Tuning a nanobody against an FMN reductase-like protein

The target is an NADPH-dependent FMN reductase-like domain-containing protein: MCKILAFSGSARKGSFNQQLVSIAARGAEAAGAEVTLINLVDFPMPIFNQDLESEQGMPENGQRLKTLLTEHDGLLIASPEHNSSYSSLLKNAIDWASRATSADEVPLSAFQGKYATIMAASPGGLGGLRGLVTLRMLLANIGVTVLPKQIAISQAFSAFEQGKLVDETKHNEVRAMGENLRNLLQKLKES

The starting binder is a 126-residue nanobody: QVQLVESGGGLVQPGGSLRLSCAASGSNSLFPVMGWYRQAPGKQRELVAHIWIFGYPDYADSVKGRFTISRDNAKNTVYLQMNSLKPEDTAVYYCNEVGGAIPLRKLRKGSGNGSWGQGTQVTVSS

Co-folded model of the target and the binder:
Amino acid sequence: MCKILAFSGSARKGSFNQQLVSIAARGAEAAGAEVTLINLVDFPMPIFNQDLESEQGMPENGQRLKTLLTEHDGLLIASPEHNSSYSSLLKNAIDWASRATSADEVPLSAFQGKYATIMAASPGGLGGLRGLVTLRMLLANIGVTVLPKQIAISQAFSAFEQGKLVDETKHNEVRAMGENLRNLLQKLKES
Amino acid sequence: QVQLVESGGGLVQPGGSLRLSCAASGSNSLFPVMGWYRQAPGKQRELVAHIWIFGYPDYADSVKGRFTISRDNAKNTVYLQMNSLKPEDTAVYYCNEVGGAIPLRKLRKGSGNGSWGQGTQVTVSS
Repeated sequence: MCKILAFSGSARKGSFNQQLVSIAARGAEAAGAEVTLINLVDFPMPIFNQDLESEQGMPENGQRLKTLLTEHDGLLIASPEHNSSYSSLLKNAIDWASRATSADEVPLSAFQGKYATIMAASPGGLGGLRGLVTLRMLLANIGVTVLPKQIAISQAFSAFEQGKLVDETKHNEVRAMGENLRNLLQKLKES
Repeated sequence: QVQLVESGGGLVQPGGSLRLSCAASGSNSLFPVMGWYRQAPGKQRELVAHIWIFGYPDYADSVKGRFTISRDNAKNTVYLQMNSLKPEDTAVYYCNEVGGAIPLRKLRKGSGNGSWGQGTQVTVSS
């Protein structure tokens, strides 16, 4: 059974990106994946600091997230675009989860060999498209294979209703992105 | 400390209607998923419906078309409108919330992991 972890880089109430990733997560689950959906609001951790790491080690919530990442084959990630990039919340969570906790740990063990699909939503006309450029680079450089299909949902204040996209074609496209990640992972397990 | 308080249960004739309410308190966050479960005498507790924080509902097949779940995030309250009630709907109805990591398969199968209310009795009898 393919295991997929889904989350967004937004912890705010009413998050467009949490709604967006939830649609993809439900598509992957409907296709037969074992999907776990989290909200980073439940994983508070300090800003990464090497002195803090040296003195106190991995924060408890950083370890919780790292364990989830390690246990899953694929990732569904939605990020808001902050200053033309992915969110600071997402970056910090990834930074902590990427840290080795012992000398024997394989480098980037929570990320190496994973497959991901990425997406964005924003109020603006580009829908967070610029942030997807940098997010793709970040994930690829830490060993994640990012699928080429992505989506940027513009005009986010009016794009969502009751946890769905108002545009039914885009809604089905986002669900299919989750399904397609599951289908790829299934084929890889069979080979 | 999370508290879930159900109300709106009672005795009703077949074909009648009831509206259940569940008010949640004691959390700094809105719950990602809230829902209703029921337990009839001699049976296991089963999912009736759940609703996501964003308003997306899911229903058990046995209640589709007759029951409607909704939530008011400003009041942190979930509702279950029950129409066309049948004697088979007789049960104690429990409110549930789910937070943290949400295994979607467990939600679909009706396995609650969060806090539970004390329940409200619904009796459908002629």

The site spans helices, a strand and nearby loops. In the binder's CDR3 loop, Ile102 and Leu104 form backbone hydrogen bonds with target strand residues Leu37 and Val35. The Leu104 side chain nestles against target Ala25, Glu29 and Val35, while binder Arg108 forms a salt bridge with that same glutamate. From CDR2, Trp52 rests on target Leu37, Phe54 on target Gly14, Gln18 and Gln19, and Tyr56 on target Arg26 and Lys164.

Numbering runs sequentially along each chain, without an antibody scheme. Each round makes replacements in the current lead, the best binder so far. All structures and binding effects here are computed, not measured.

1. Does Arg108Tyr impair binding to the target? Result: Yes, predicted binding is impaired. The arginine pairs with target Glu29, whereas the tyrosine variant cannot be placed reliably. Losing the charge attraction may be more than the starting interface can afford.

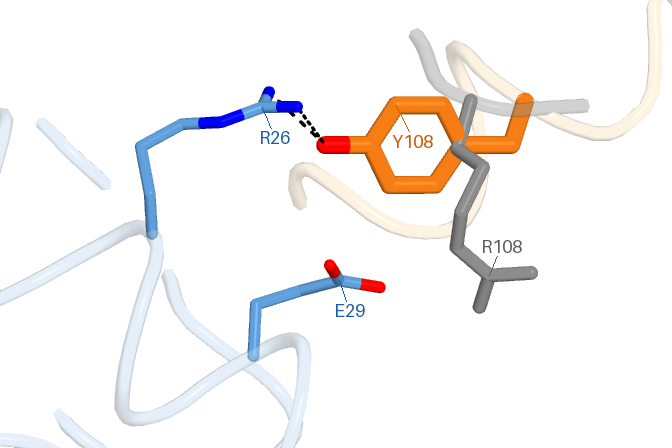
Arg108Tyr beside target Arg26 and Glu29, with the old side chain gray, the new one orange and target residues blue. These views use one predicted model apiece and draw its polar contacts as dashes; the discussion ignores those that don't recur across predictions.

2. Is Ala101Tyr expected to raise or lower affinity? Result: It is expected to lower it. Alanine only grazes target Thr36, Leu37 and Ile38, and with tyrosine the binding mode becomes uncertain. A large ring may not fit so close to the strand.

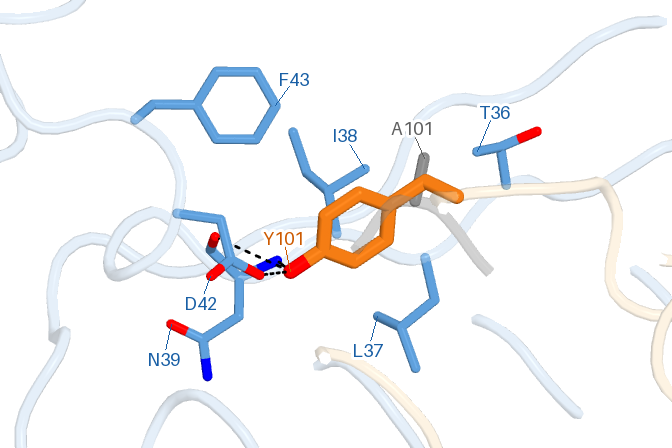
Ala101Tyr with target Thr36, Leu37, Ile38 and their neighbors.

3. Is binding worse or better with Tyr56His and Arg105Ile? Result: Far worse, by prediction. Tyr56 lies against target Arg26 and Lys164 and bonds to the backbone of target Gln162, while Arg105 only brushes target Met1 and Glu29. The variant has no dependable placement. Lost tyrosine packing is a plausible cause, but the two effects cannot be separated.

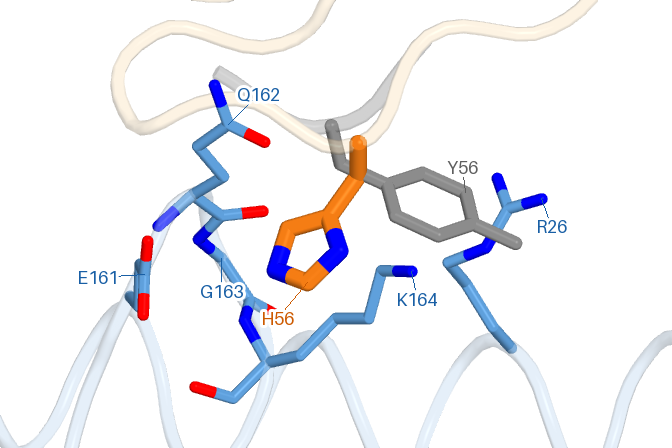
Tyr56His, laid onto the earlier design's pose, with target Arg26 and Glu161 through Lys164.

4. Do Gly55Phe and Leu104Tyr impair binding? Result: Yes, predicted binding is severely impaired. Gly55 sits at the fringe of target Gln162, and Leu104 fits between the target's helix and strand. With two new rings, no convincing complex emerges, and either could be crowding the interface.

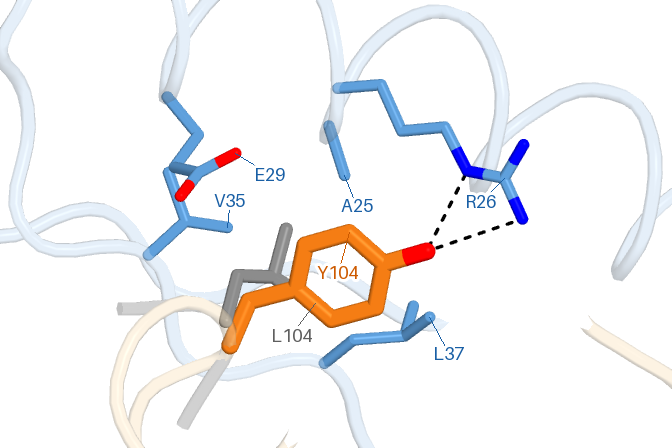
Leu104Tyr with target Ala25, Arg26, Glu29, Val35 and Leu37.

5. Is Leu104Tyr alone expected to enhance or reduce affinity? Result: It is expected to reduce it sharply. Leucine's fit against target Ala25, Glu29 and Val35 again gives way to an uncertain pose. Tyrosine is thus damaging by itself, though this does not show that Gly55Phe is harmless.

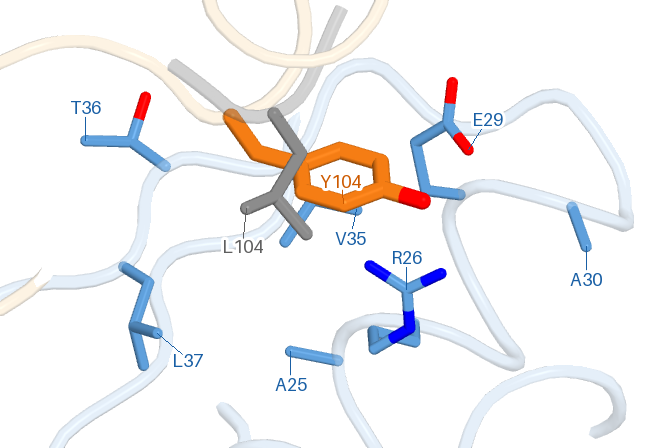
Leu104Tyr, overlaid on the earlier design's pose, near target Ala25, Glu29, Val35 and Leu37.

6. Is binding worse or better with Leu104Ser? Result: Predicted binding is far worse. The variant finds no clear position on the target. Small, polar serine probably cannot cover target Ala25 and Val35 as leucine does, so avoiding bulk is not enough.

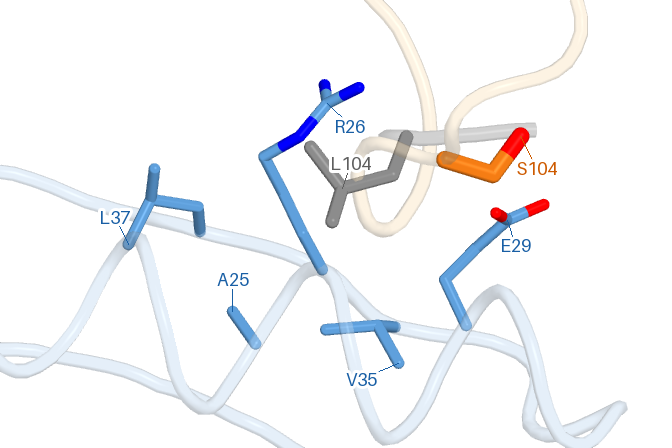
Leu104Ser, laid onto the earlier design's pose, near target Ala25, Glu29 and Val35.

7. Do Tyr56Ile and Leu104Phe impair binding? Result: Yes, modelled binding weakens. The pair removes the ring lying on target Arg26 and Lys164 and adds one where leucine meets target Ala25 and Val35. The new contacts are uncertain, and neither replacement can be blamed alone.

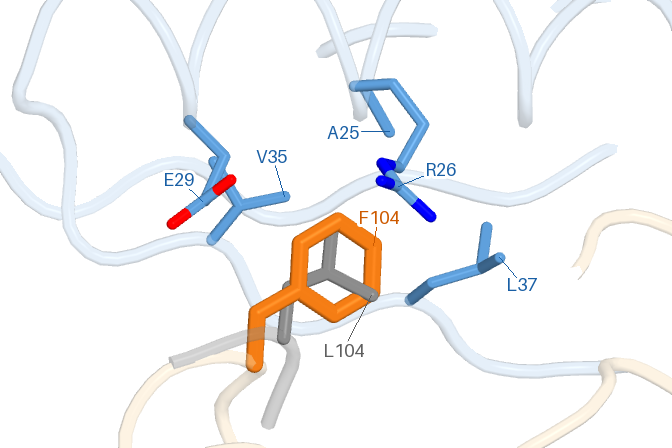
Leu104Phe with target Ala25, Arg26, Glu29, Val35 and Leu37.

8. Is Leu30Asn expected to raise or lower affinity? Result: It is expected to raise it. This CDR1 leucine has no lasting contact with the target, while asparagine lightly touches target Lys13, Asn39 and Val41. A polar amide may suit this rim better, although such faint contacts explain little. The variant becomes the current lead.

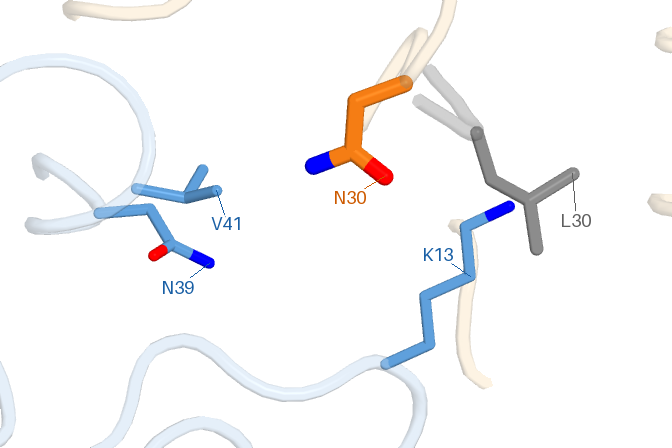
Leu30Asn with target Lys13, Asn39 and Val41.

9. Is binding worse or better with Leu104Met? Result: Worse, as computed. Methionine keeps leucine's contacts with target Ala25, Arg26, Glu29 and Val35, preserves the backbone bond and even reaches target Leu37. The contacts do not explain the loss; perhaps the more flexible chain costs more to hold still.

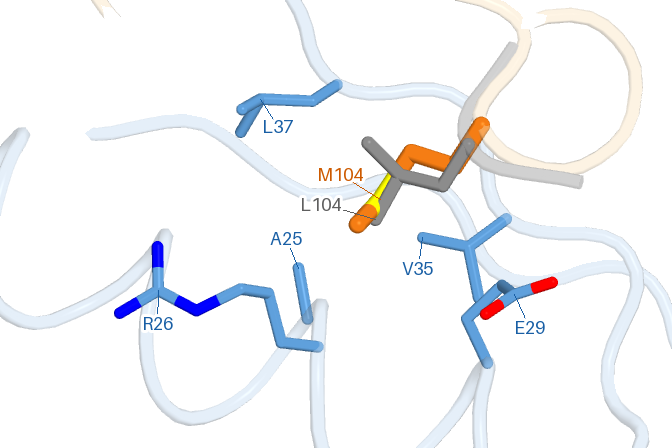
Leu104Met with target Ala25, Arg26, Glu29, Val35 and Leu37.

10. Does Arg108Tyr impair binding now that the binder carries Asn30? Result: No, it improves predicted binding. Tyrosine leans on target Glu29 without the salt bridge, and binder Leu104 loses its contact with target Arg26, so the contacts offer no obvious reason. Only Asn30 distinguishes this from round 1, suggesting that a replacement's value depends on the rest of the binder. Tyr108 is kept.

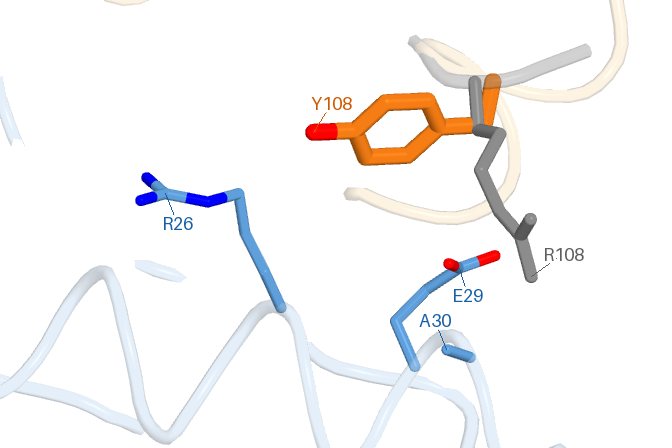
Arg108Tyr with target Arg26, Glu29 and Ala30.

11. Is Leu104Tyr expected to enhance or reduce the affinity of the current lead? Result: It is expected to reduce it greatly. This time tyrosine has a defined place, retaining leucine's contacts, adding target Arg26 and Leu37, and hydrogen bonding to the backbone of target Ser22. The extra contacts do not rescue it, possibly because housing the ring strains the fit.

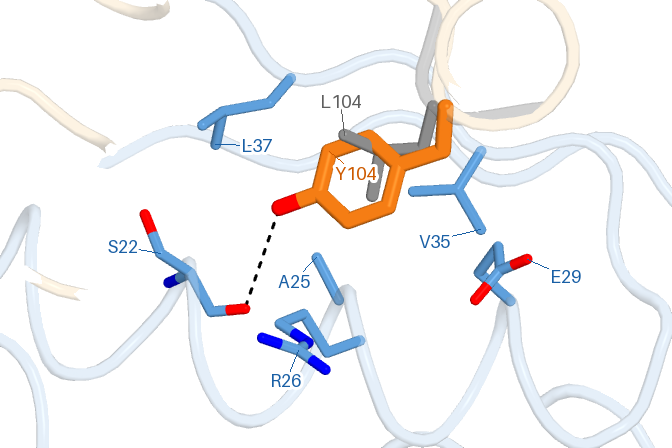
Leu104Tyr with target Ser22, Ala25, Arg26, Glu29, Val35 and Leu37.

12. Is binding worse or better with Ala101Pro and Pro103Asn? Result: Predicted binding is better. Both original residues merely skim the target strand. Now Pro101 rests against target Ile38, and Asn103 hydrogen bonds to target Glu34. Elsewhere, binder Phe54 regains a backbone bond to target Gly163 seen in the starting design, while binder Ile102 stops packing against target Leu37. Proline's nonpolar ring and asparagine's amide plausibly suit their partners, but the credit cannot be divided. Both join the current lead.

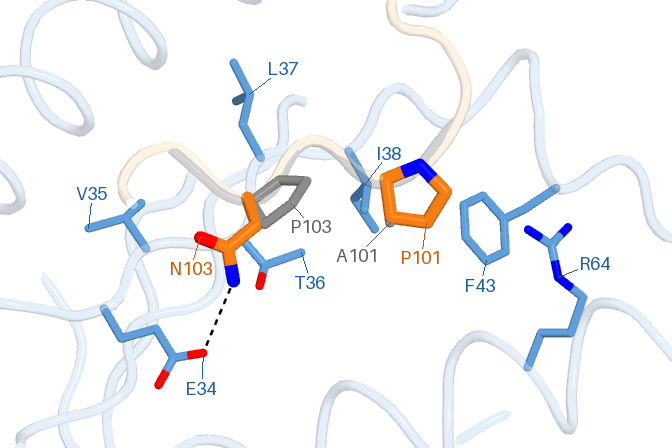
Ala101Pro and Pro103Asn with target Glu34 through Ile38, Phe43 and Arg64.

13. Does Leu104Arg impair binding? Result: Yes, predicted binding suffers badly. Arginine gives up leucine's packing and backbone bond, only grazing target Glu29 and Ala30, and the binder shifts. Binder Ser29 picks up target Asp42, and binder Trp52 meets target Ala25 and Glu29, but packing against target Gly14 and Ile38 is lost, as is the backbone bond to target Leu37. The largely nonpolar niche probably rejects a long, charged side chain.

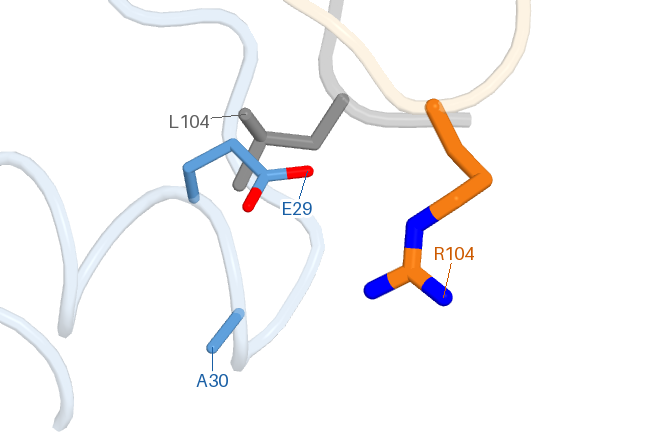
Leu104Arg near target Glu29 and Ala30, with the old binder laid onto the new pose.

14. Is Ile102Pro expected to raise or lower affinity? Result: It is expected to lower it steeply. Isoleucine makes a backbone hydrogen bond with target Leu37, and the proline variant has no reliable pose. Proline lacks a backbone NH and restricts the chain's shape, either of which could break the pairing with the strand.

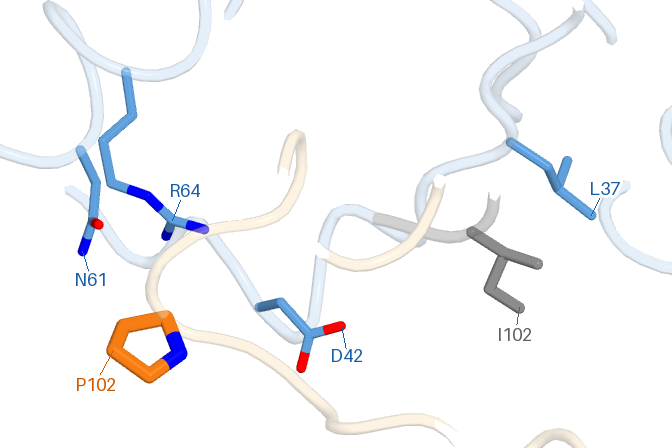
Ile102Pro, laid onto the earlier design's pose, with target Leu37, Asp42, Asn61 and Arg64.

15. Is binding worse or better with Pro57Ile? Result: Better, by prediction. Neither residue holds a contact with the target, so any benefit is presumably indirect, perhaps through the shape of CDR2 around binder Phe54 and Tyr56. Ile57 is carried forward.

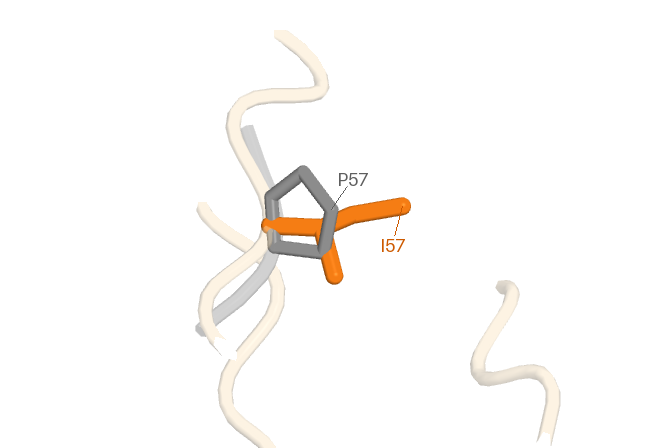
Pro57Ile, with no target residue close enough to be drawn.

16. Does Arg105His impair binding? Result: No, predicted binding is about the same. Histidine stays against target Met1 but loses arginine's hydrogen bonds to the backbone of target Gly32 and Ala33, while binder Ile102 packs against target Leu37 again. Those bonds may be worth little, or the regained packing may offset them. The current lead keeps Arg105.

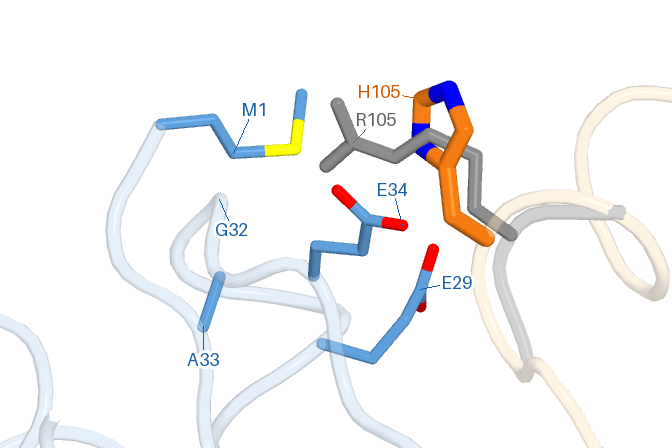
Arg105His with target Met1, Glu29, Gly32, Ala33 and Glu34.

The best design carries Leu30Asn, Pro57Ile, Ala101Pro, Pro103Asn and Arg108Tyr. It has a confidently modelled interface and is predicted to bind far better than the starting nanobody.

Its sequence is: QVQLVESGGGLVQPGGSLRLSCAASGSNSNFPVMGWYRQAPGKQRELVAHIWIFGYIDYADSVKGRFTISRDNAKNTVYLQMNSLKPEDTAVYYCNEVGGPINLRKLYKGSGNGSWGQGTQVTVSS

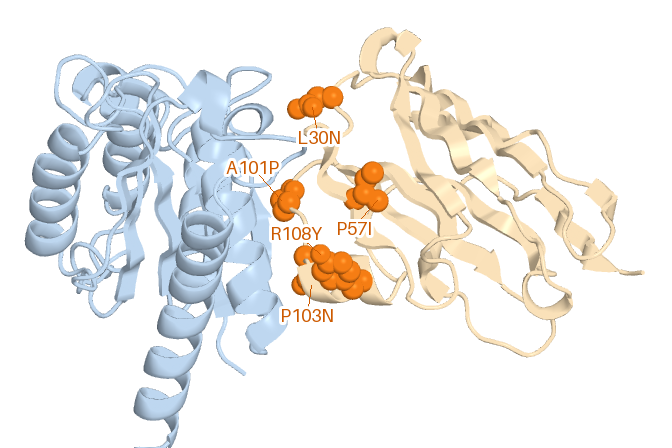
The whole final complex, with the target pale blue, the binder pale orange and side chains that differ from the start as orange spheres.

For this target, the predictions favor a CDR3 that pairs with the strand, through backbone bonds from binder positions 102 and 104 to target Leu37 and Val35. Position 104 appears to need a medium-sized, branched, nonpolar side chain, since leucine outperforms every alternative tried. The CDR2 aromatics Trp52, Phe54 and Tyr56 form the other main contact patch, though none is tested alone.

Around that core, the predictions favor binder Pro101 and Asn103 as a pair, facing target Ile38 and Glu34. They also prefer a polar asparagine at binder position 30, isoleucine over proline at 57 and, once Asn30 is present, tyrosine at 108. Position 105 accepts arginine or histidine.

They argue against proline at binder position 102, a bulky tyrosine at 101, and serine, methionine, tyrosine or arginine at 104, even when the new side chain touches more of the target.